The surface that the binder covered was largely helical, with acidic side chains set among exposed aromatic and aliphatic ones. It belonged to a barstar (barnase inhibitor) domain-containing protein, and the binder was an 84-residue minibinder of three helices. All complexes described here were modeled, and the binding outcomes were predicted from them rather than measured.

Target sequence: MKNKIHYILKQNIDEILSSEDFVILFDGKKIRNKNELFSFLEETMDLPDSDNWSSLIDWLTDLSWLKADKYAFVFDNYNSFLADDFVSKELFLEILKEDVLPWWENDAKKYVVGGVAKSFQVYIIKND

Starting binder sequence: MDKKTEAEIRRIAKKIVRLFRNIDRLERIVREATGDVDDPDLDEFSEELGALAVKLVVVYGLSLSEARKILDDELEKYKERVSQ

This is the structural model for those sequences.
């Protein structure tokens, strides 16, 4: 199964997600900058901490404190997401695309003793 | 050196390689977006990278040549994983 970033219509999201998905819904209108993103992720994913990008990458490539095998990041109002912090918006998306998604698709199984692949999907809702 | 210690050294080396990648990535993004070369997150990445490099030498007792060899090895593995 390939982990990737999908662009979808809002009406299709309920058909795409299953009850087995650990779903994180990002409302772009409520997350304007890096600190708000870190606080949001710490709260919704019960992160051990949320101090910097390096720790965030560690936690998103660990997930051992969560009991799910399938994860879905769903972005609503994406144009507003990190609108006050373009550098963080670009960095976060590249981290997901190049570090987090490939890690769970291929690398955890290869490089961690007892590691398993996980489904980790990113859905960007197209509103316009 | 026992296998547990060697595994931890490899884990640290992998993280250092990832930090190099993220520094390069962030420098490009900042330059393209603002024209600047400074960003507080670059400082944070650089400080973490330095701390991990010191840990290899001070805590795990690697010589500089040993640390460089391990880092070069992990860098080559990373390039193979992300090759286009």
């Amino acid at each position: 199964m390939k982990n990737k970033i999908h662009y979808i219509l809002k009406q299709n999201i309920d058909e795409i997600l299953s009850s087995e998905d650990f779903v994180i819904l990002f409302d772009g209108k409520k997350i304007r900058n890096k600190n708000e993103l870190f606080s949001f992720l710490e709260e919704t994913m019960d992160l051990p901490d949320s101090d910097n990008w390096s720790s965030l990458i560690d936690w998103l490539t660990d997930l051992s404190w969560l009991k799910a095998d399938k994860y879905a990041f769903v972005f609503d109002n994406y144009n507003s997401f990190l609108a006050d912090d373009f550098v963080s918006k670009e960095l976060f998306l590249e981290i997901l695309k190049e570090d987090v998604l490939p890690w769970w698709e291929n690398d955890a199984k290869k490089y961690v003793v007892g590691g398993v692949a996980k489904s980790f999907q990113v859905y960007i809702i197209k509103n316009d | 050196m026992d296998k547990k210690t060697e595994a931890e050294i490899r884990r640290i080396a992998k993280k250092i390689v990832r930090l190099f990648r993220n520094i390069d990535r962030l420098e490009r993004i900042v330059r393209e977006a603002t024209g600047d070369v400074d960003d507080p997150d670059l400082d944070e990445f650089s400080e973490e990278l330095g701390a991990l490099a010191v840990k290899l030498v001070v805590v795990y007792g690697l010589s500089l040549s040993e640390a460089r060899k391990i880092l070069d090895d992990e860098l080559e593995k990373y390039k193979e994983r992300v090759s286009q």

In the starting design, helix 1 paired its basic side chains with target D58, E94, E98 and D99, and laid nonpolar ones against target F86, V87 and L91. Helix 2 covered target W53 and S54, while helix 3 reached target D107 and Y111.

## Design 1: R28→N and V30→Q

With R28→N and V30→Q made together in helix 1, computed binding went up relative to the start. Binder R28 had formed a salt bridge with target E94, whereas N28 made no lasting contact. Q30 lay against target V87, as the valine had. Binder R21 also lost its bridge to target E98, and binder L26 its contact with target L91. These losses did not explain the gain, and neither change could be credited alone. Both were carried forward.

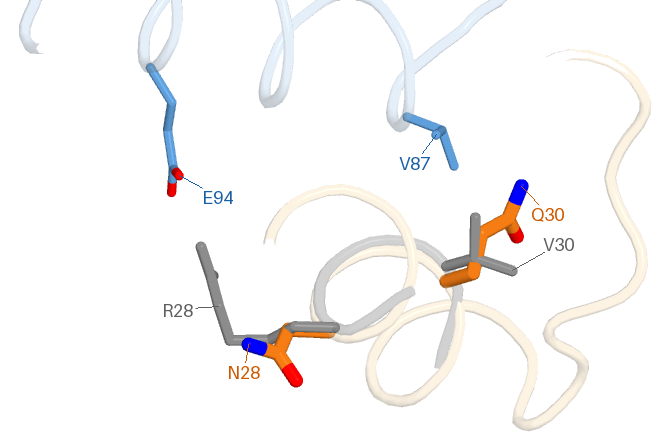
R28→N and V30→Q with target V87 and E94, showing old side chains in gray, new ones in orange and target residues in blue. Throughout, dashed lines are the polar contacts of just the one model drawn; the discussion ignores those that don't recur across predictions.

## Design 2: R25→E

R25→E, in helix 1, was strongly disfavored by the calculation. The arginine had rested against target E94 and formed salt bridges with target E98 and D99, but the variant could not be placed reliably on the target. In this background, putting an acid opposite an acidic cluster plausibly turned attraction into repulsion. Design 1 remained the best design so far.

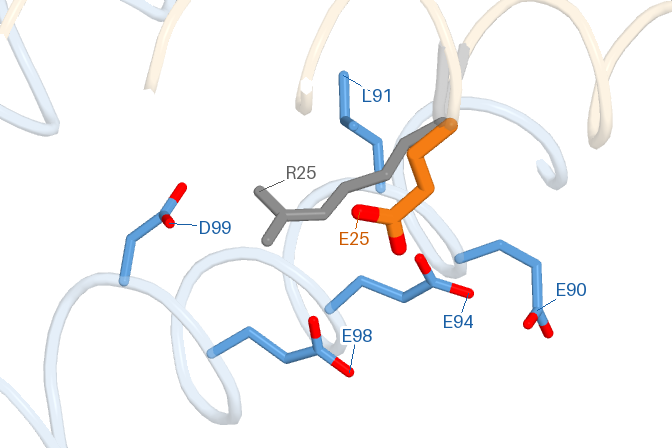
R25→E, with the variant overlaid on the earlier pose beside target E90, L91, E94, E98 and D99.

## Design 3: L19→F

The predicted effect of L19→F, also in helix 1, was large and negative. The leucine had only grazed target S54, and with phenylalanine the model found no convincing arrangement of the complex. A larger, rigid ring may have lacked room there, although so faint a contact could not establish the cause. The leucine was retained.

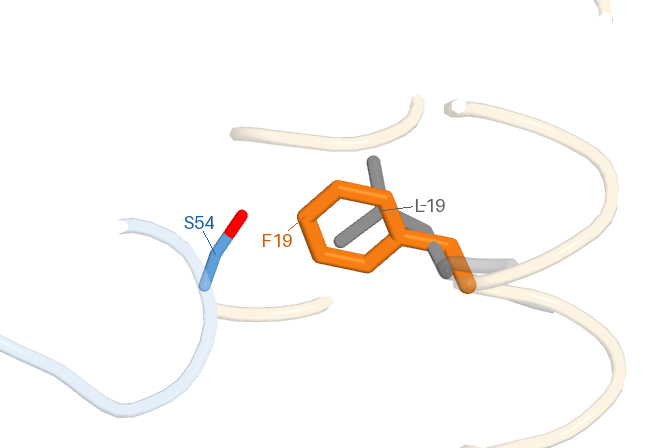
L19→F near target S54, with the variant superimposed on the earlier pose.

## Design 4: A33→W and F45→V

Combining A33→W in helix 1 with F45→V in helix 2 sent computed binding sharply down. Binder A33 had lightly brushed target F86 and V87, while binder F45 had sat against target W53 and S54. The variant had no dependable binding geometry. Tryptophan might have crowded the first site, or valine might have been too short to cover the second, but the two effects could not be separated. Neither change was kept.

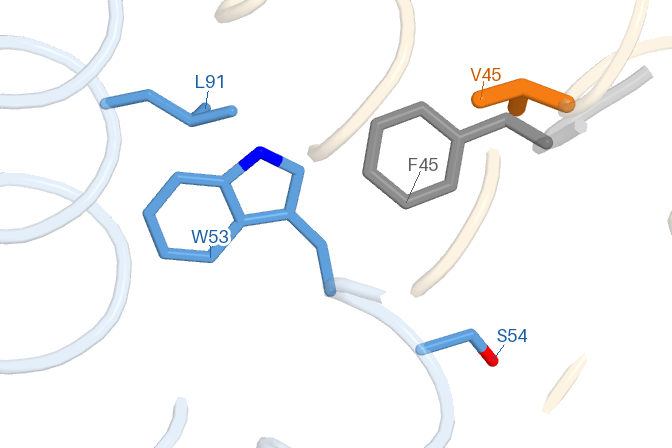
F45→V, with the variant placed on the earlier pose beside target W53, S54 and L91.

## Design 5: K15→R

The design carrying K15→R in helix 1 came out far behind in the prediction. The lysine had formed a salt bridge with target D58, and the arginine variant could not be positioned with any certainty. Arginine preserves the positive charge while presenting a broader, flatter end group, so shape may have mattered, but the contacts did not explain a loss this large. Design 1 was still the best design so far.

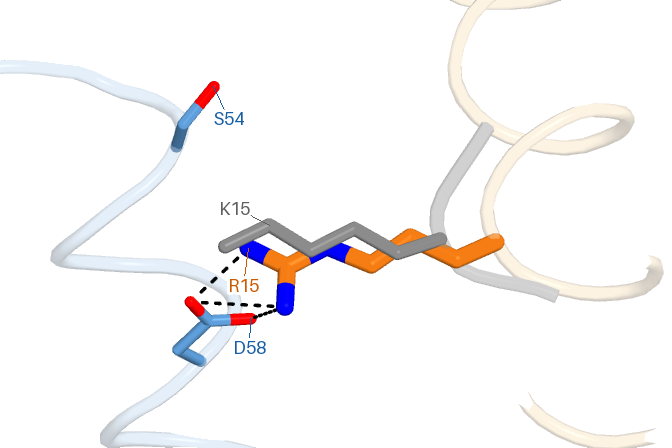
K15→R with target S54 and D58.

## Design 6: K14→F

The calculation favored K14→F, in helix 1, over design 1. Where the lysine had leaned only on target Y111, the phenylalanine met target W103, D107 and Y111. An aromatic ring probably suited this tryptophan and tyrosine patch better than a flexible, charged chain did.

Elsewhere, binder R11 gained contact with target V112, and binder E74 settled against target Y111 and hydrogen-bonded to it. The salt bridge from binder K15 to target D58 was lost, as was the hydrogen bond from binder E48 to target S54. This became the best design so far.

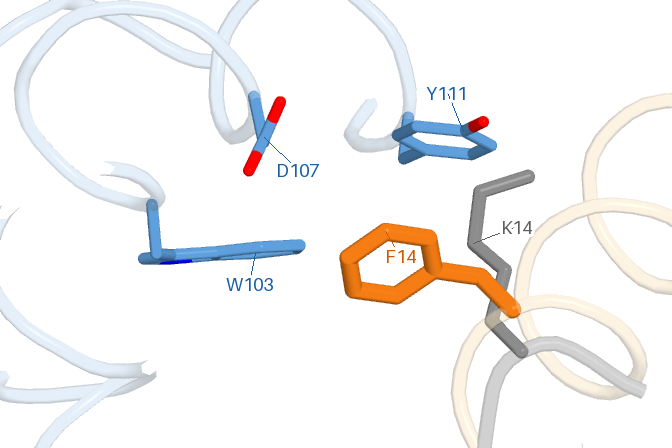
K14→F with target W103, D107 and Y111.

## Design 7: R25→E

When R25→E was made in design 6, computed binding fell steeply. The arginine had bridged to target E98 and D99, whereas the glutamate held no persistent contact. The binder shifted on the target, and its R11 parted from target V112. Loss of charge pairing was again a reasonable explanation for this background, and the change was discarded.

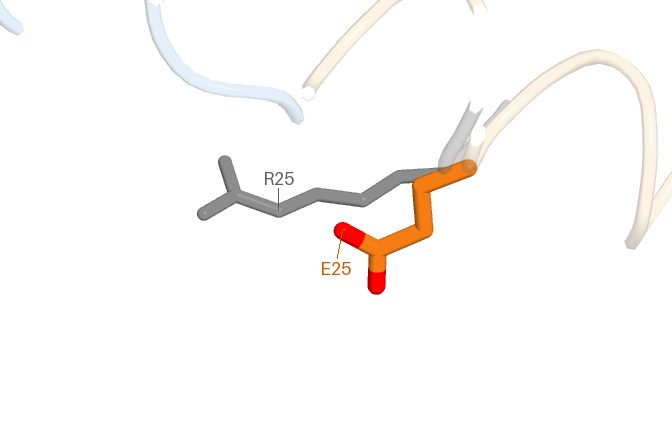
R25→E, with the old binder overlaid on the new pose and no target residue near enough to draw.

## Design 8: F14→M and F45→W

Together, F14→M and F45→W had a strongly negative predicted effect. Binder M14 kept target W103 and Y111 but lost D107, while binder W45 stayed on target W53 and exchanged S54 for L91. Salt bridges formed from binder K15 to target D58 and from binder R25 to target E94, yet binder R11 and A33 lost their respective contacts with target V112 and F86.

The added bridges evidently did not compensate. Either removing the ring at position 14 or enlarging the one at position 45 could have been responsible. Design 6 remained the best design so far.

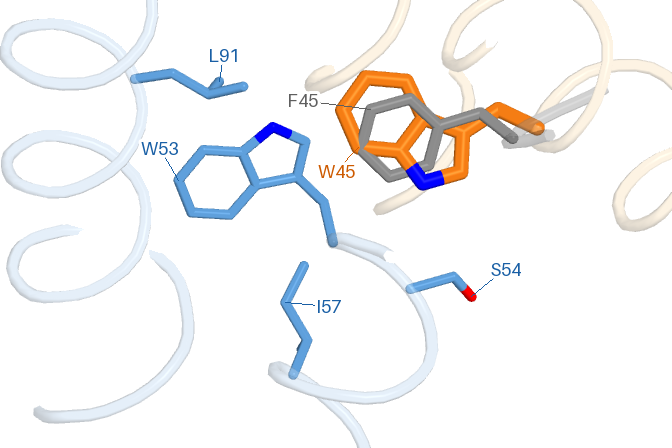
F45→W with target W53, S54, I57 and L91.

## Design 9: F20→A

F20→A, in helix 1, left computed binding about where it was. Neither side chain engaged the target consistently, which probably explained why so large a truncation was tolerated. Binder E48 regained its hydrogen bond to target S54 without evident benefit, and the change was not carried forward.

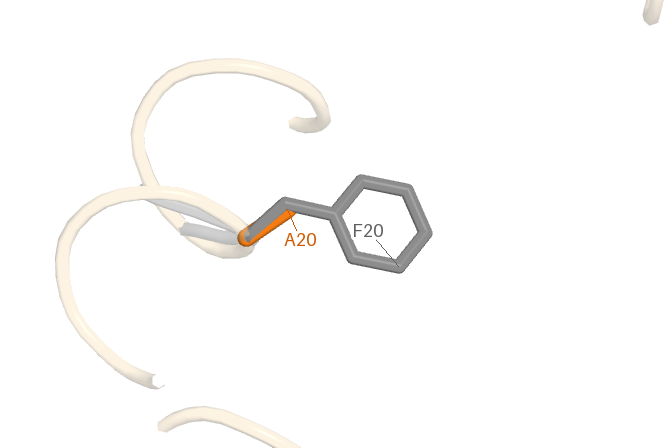
F20→A, with no target residue close enough to be shown.

## Design 10: D39→N

With D39→N, in the loop between helices 1 and 2, the design came out ahead in the prediction. The aspartate had made no regular contact, and the asparagine only skimmed target V87. Binder L26 returned to target L91, while binder A33 lost its packing against target F86. Removing a negative charge near an acidic target may have helped, since the direct contact seemed too slight to account for the gain. This design replaced design 6 as the best design so far.

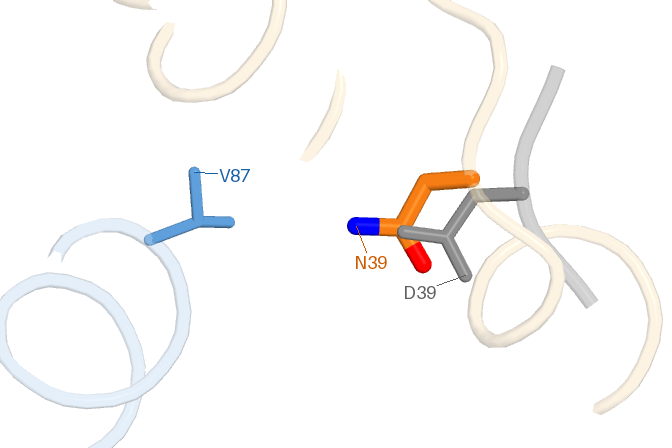
D39→N with target V87.

## Design 11: R18→Y

Computed binding went down with R18→Y in helix 1. The arginine had lain against target I57 and D99 and formed a salt bridge with target D58. Tyrosine stayed against D99 and hydrogen-bonded to its backbone, but gave up I57 and D58. A neutral hydrogen bond was apparently a poor exchange for the charge pair and the nonpolar contact, and the arginine was retained.

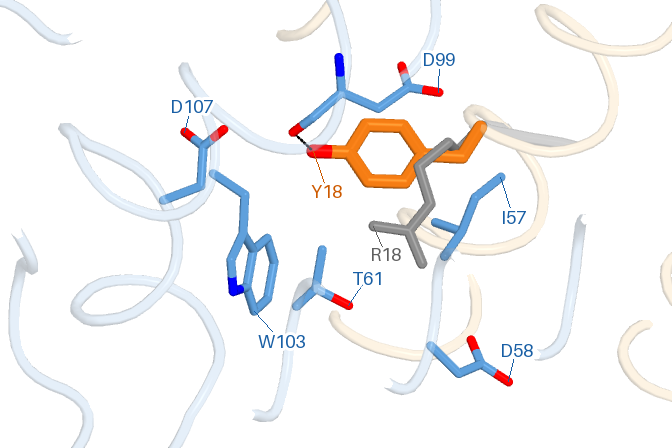
R18→Y with target I57, D58, T61, D99, W103 and D107.

## Design 12: F14→L

F14→L was disfavored by the calculation relative to design 10. Both side chains contacted target W103 and Y111, so the identity of the partners did not explain the difference. A flat ring probably fitted these aromatic residues more fully than the smaller, branched leucine, a reading consistent with the lysine and methionine variants. The binder kept F14.

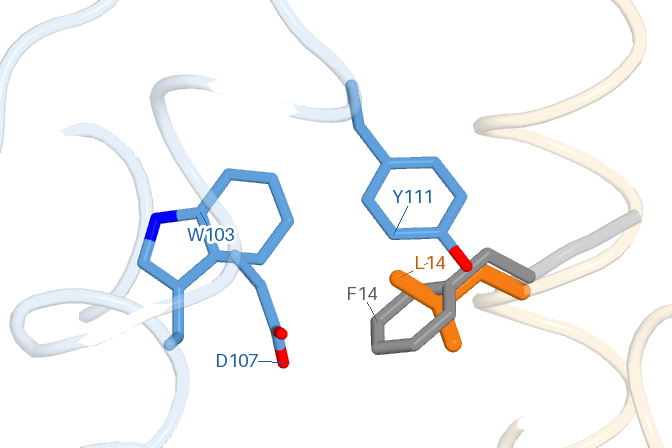
F14→L with target W103, D107 and Y111.

## Design 13: E44→S

The predicted effect of E44→S, in helix 2, was roughly neutral. The glutamate had made marginal contact with target N52, and the serine sat against it more definitely. Binder R11 also reached target Y111, and binder Y78 hydrogen-bonded to target D99. These additions brought no clear advantage, so design 10 stayed the best design so far.

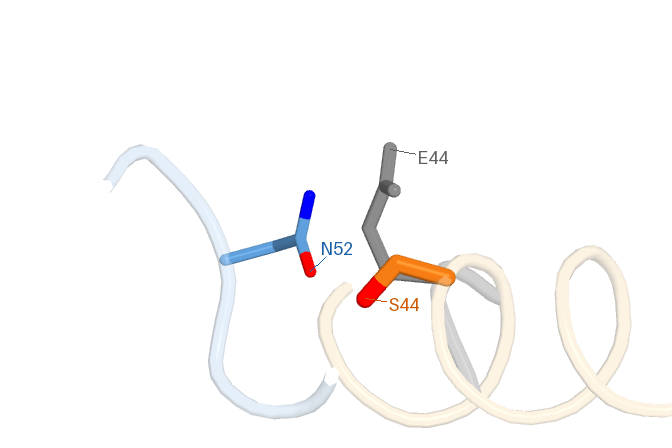
E44→S with target N52.

## Design 14: R25→E

Made in design 10, R25→E came out about level in the prediction. The arginine had lain along target E94 and E98 and bridged to target D99. The glutamate remained against E94, bringing like charges close, while binder R81 gained contact with target P102.

The large penalties of designs 2 and 7 therefore depended on context. Only D39→N distinguished this sequence from design 7, so having one fewer acid may have made another tolerable, although the contacts did not settle the matter. The change was not adopted.

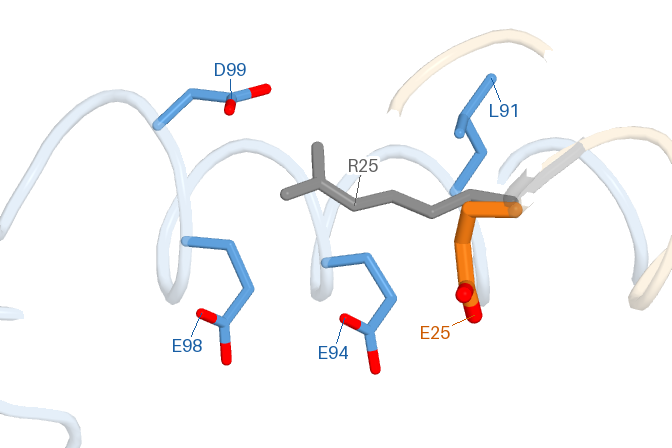
R25→E with target L91, E94, E98 and D99.

## Design 15: R81→N

R81→N, in helix 3, was neither favored nor disfavored by the calculation. The arginine's salt bridge to target D107 disappeared, and the shorter asparagine found no stable partner. Binder R21 meanwhile formed a bridge to target D99. Either the original pair contributed little or the new one offset its loss. Design 10 was retained.

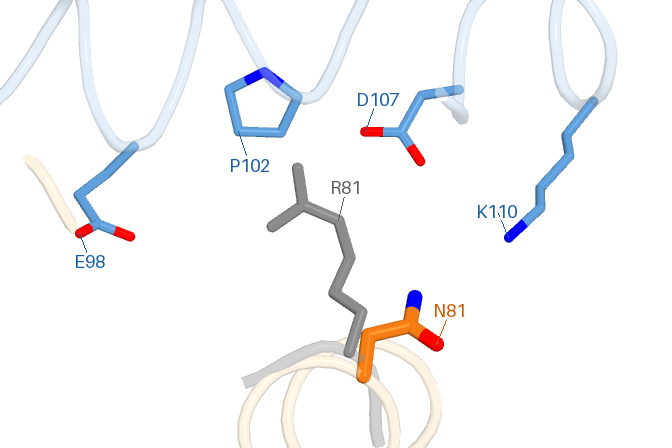
R81→N with target E98, P102, D107 and K110.

## Design 16: R25→H

Computed binding was essentially unchanged by R25→H. Histidine kept the contact with target E94 but lost both the contact with E98 and the salt bridge to D99. Binder R21, one helical turn away, now bridged to target E94 and D99 and lay against E98, suggesting that a neighboring arginine could take over at the acidic cluster. The change was not carried forward.

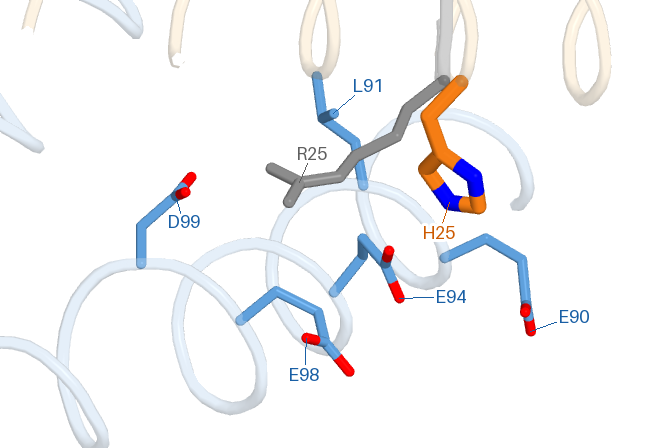
R25→H with target E90, L91, E94, E98 and D99.

## The final design and the target's preferences

Design 10 was the best overall and came out far ahead of the start in the prediction. It carried K14→F, R28→N, V30→Q and D39→N, and its interface was modeled with confidence.

Final binder sequence: MDKKTEAEIRRIAFKIVRLFRNIDRLENIQREATGDVDNPDLDEFSEELGALAVKLVVVYGLSLSEARKILDDELEKYKERVSQ

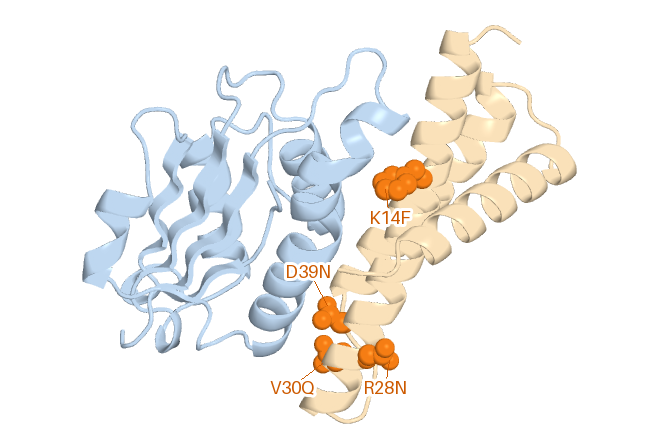
The whole final complex, with the target in pale blue, the binder in pale orange and the side chains that differ from the start as orange spheres.

The predictions favored a binder whose first helix matched the target's aromatic and acidic patches in turn. At binder position 14, facing target W103 and Y111, phenylalanine was preferred to lysine or leucine. At position 18, an arginine paired with target D58 was preferred to tyrosine. Arginine was also the safest choice at position 25, opposite target E94, E98 and D99, although glutamate and histidine were tolerated once the binder carried N39. At that loop position, the neutral amide was favored over the acid.

The rest of the modeled interface included binder L26 and I29 on the nonpolar patch around target L91, binder F45 on target W53 and L91, and binder D41 against target K34 and W53. Binder N22 and E74 hydrogen-bonded to target D99 and Y111, respectively. None of these binder positions was changed alone, so their apparent needs, nonpolar at 26, 29 and 45 and polar at 22, 41 and 74, were inferred from contacts. Binder N28 and Q30 were favored as a pair, while positions 20, 44 and 81 tolerated the single substitution tried at each.

The predictions argued against the binder changes L19→F and K15→R, and against both double changes that replaced F45. On the whole, they favored an aromatic ring against the target's aromatic patch, positive charge toward its acids, and no added bulk at binder positions 15 and 19, near target S54 and D58.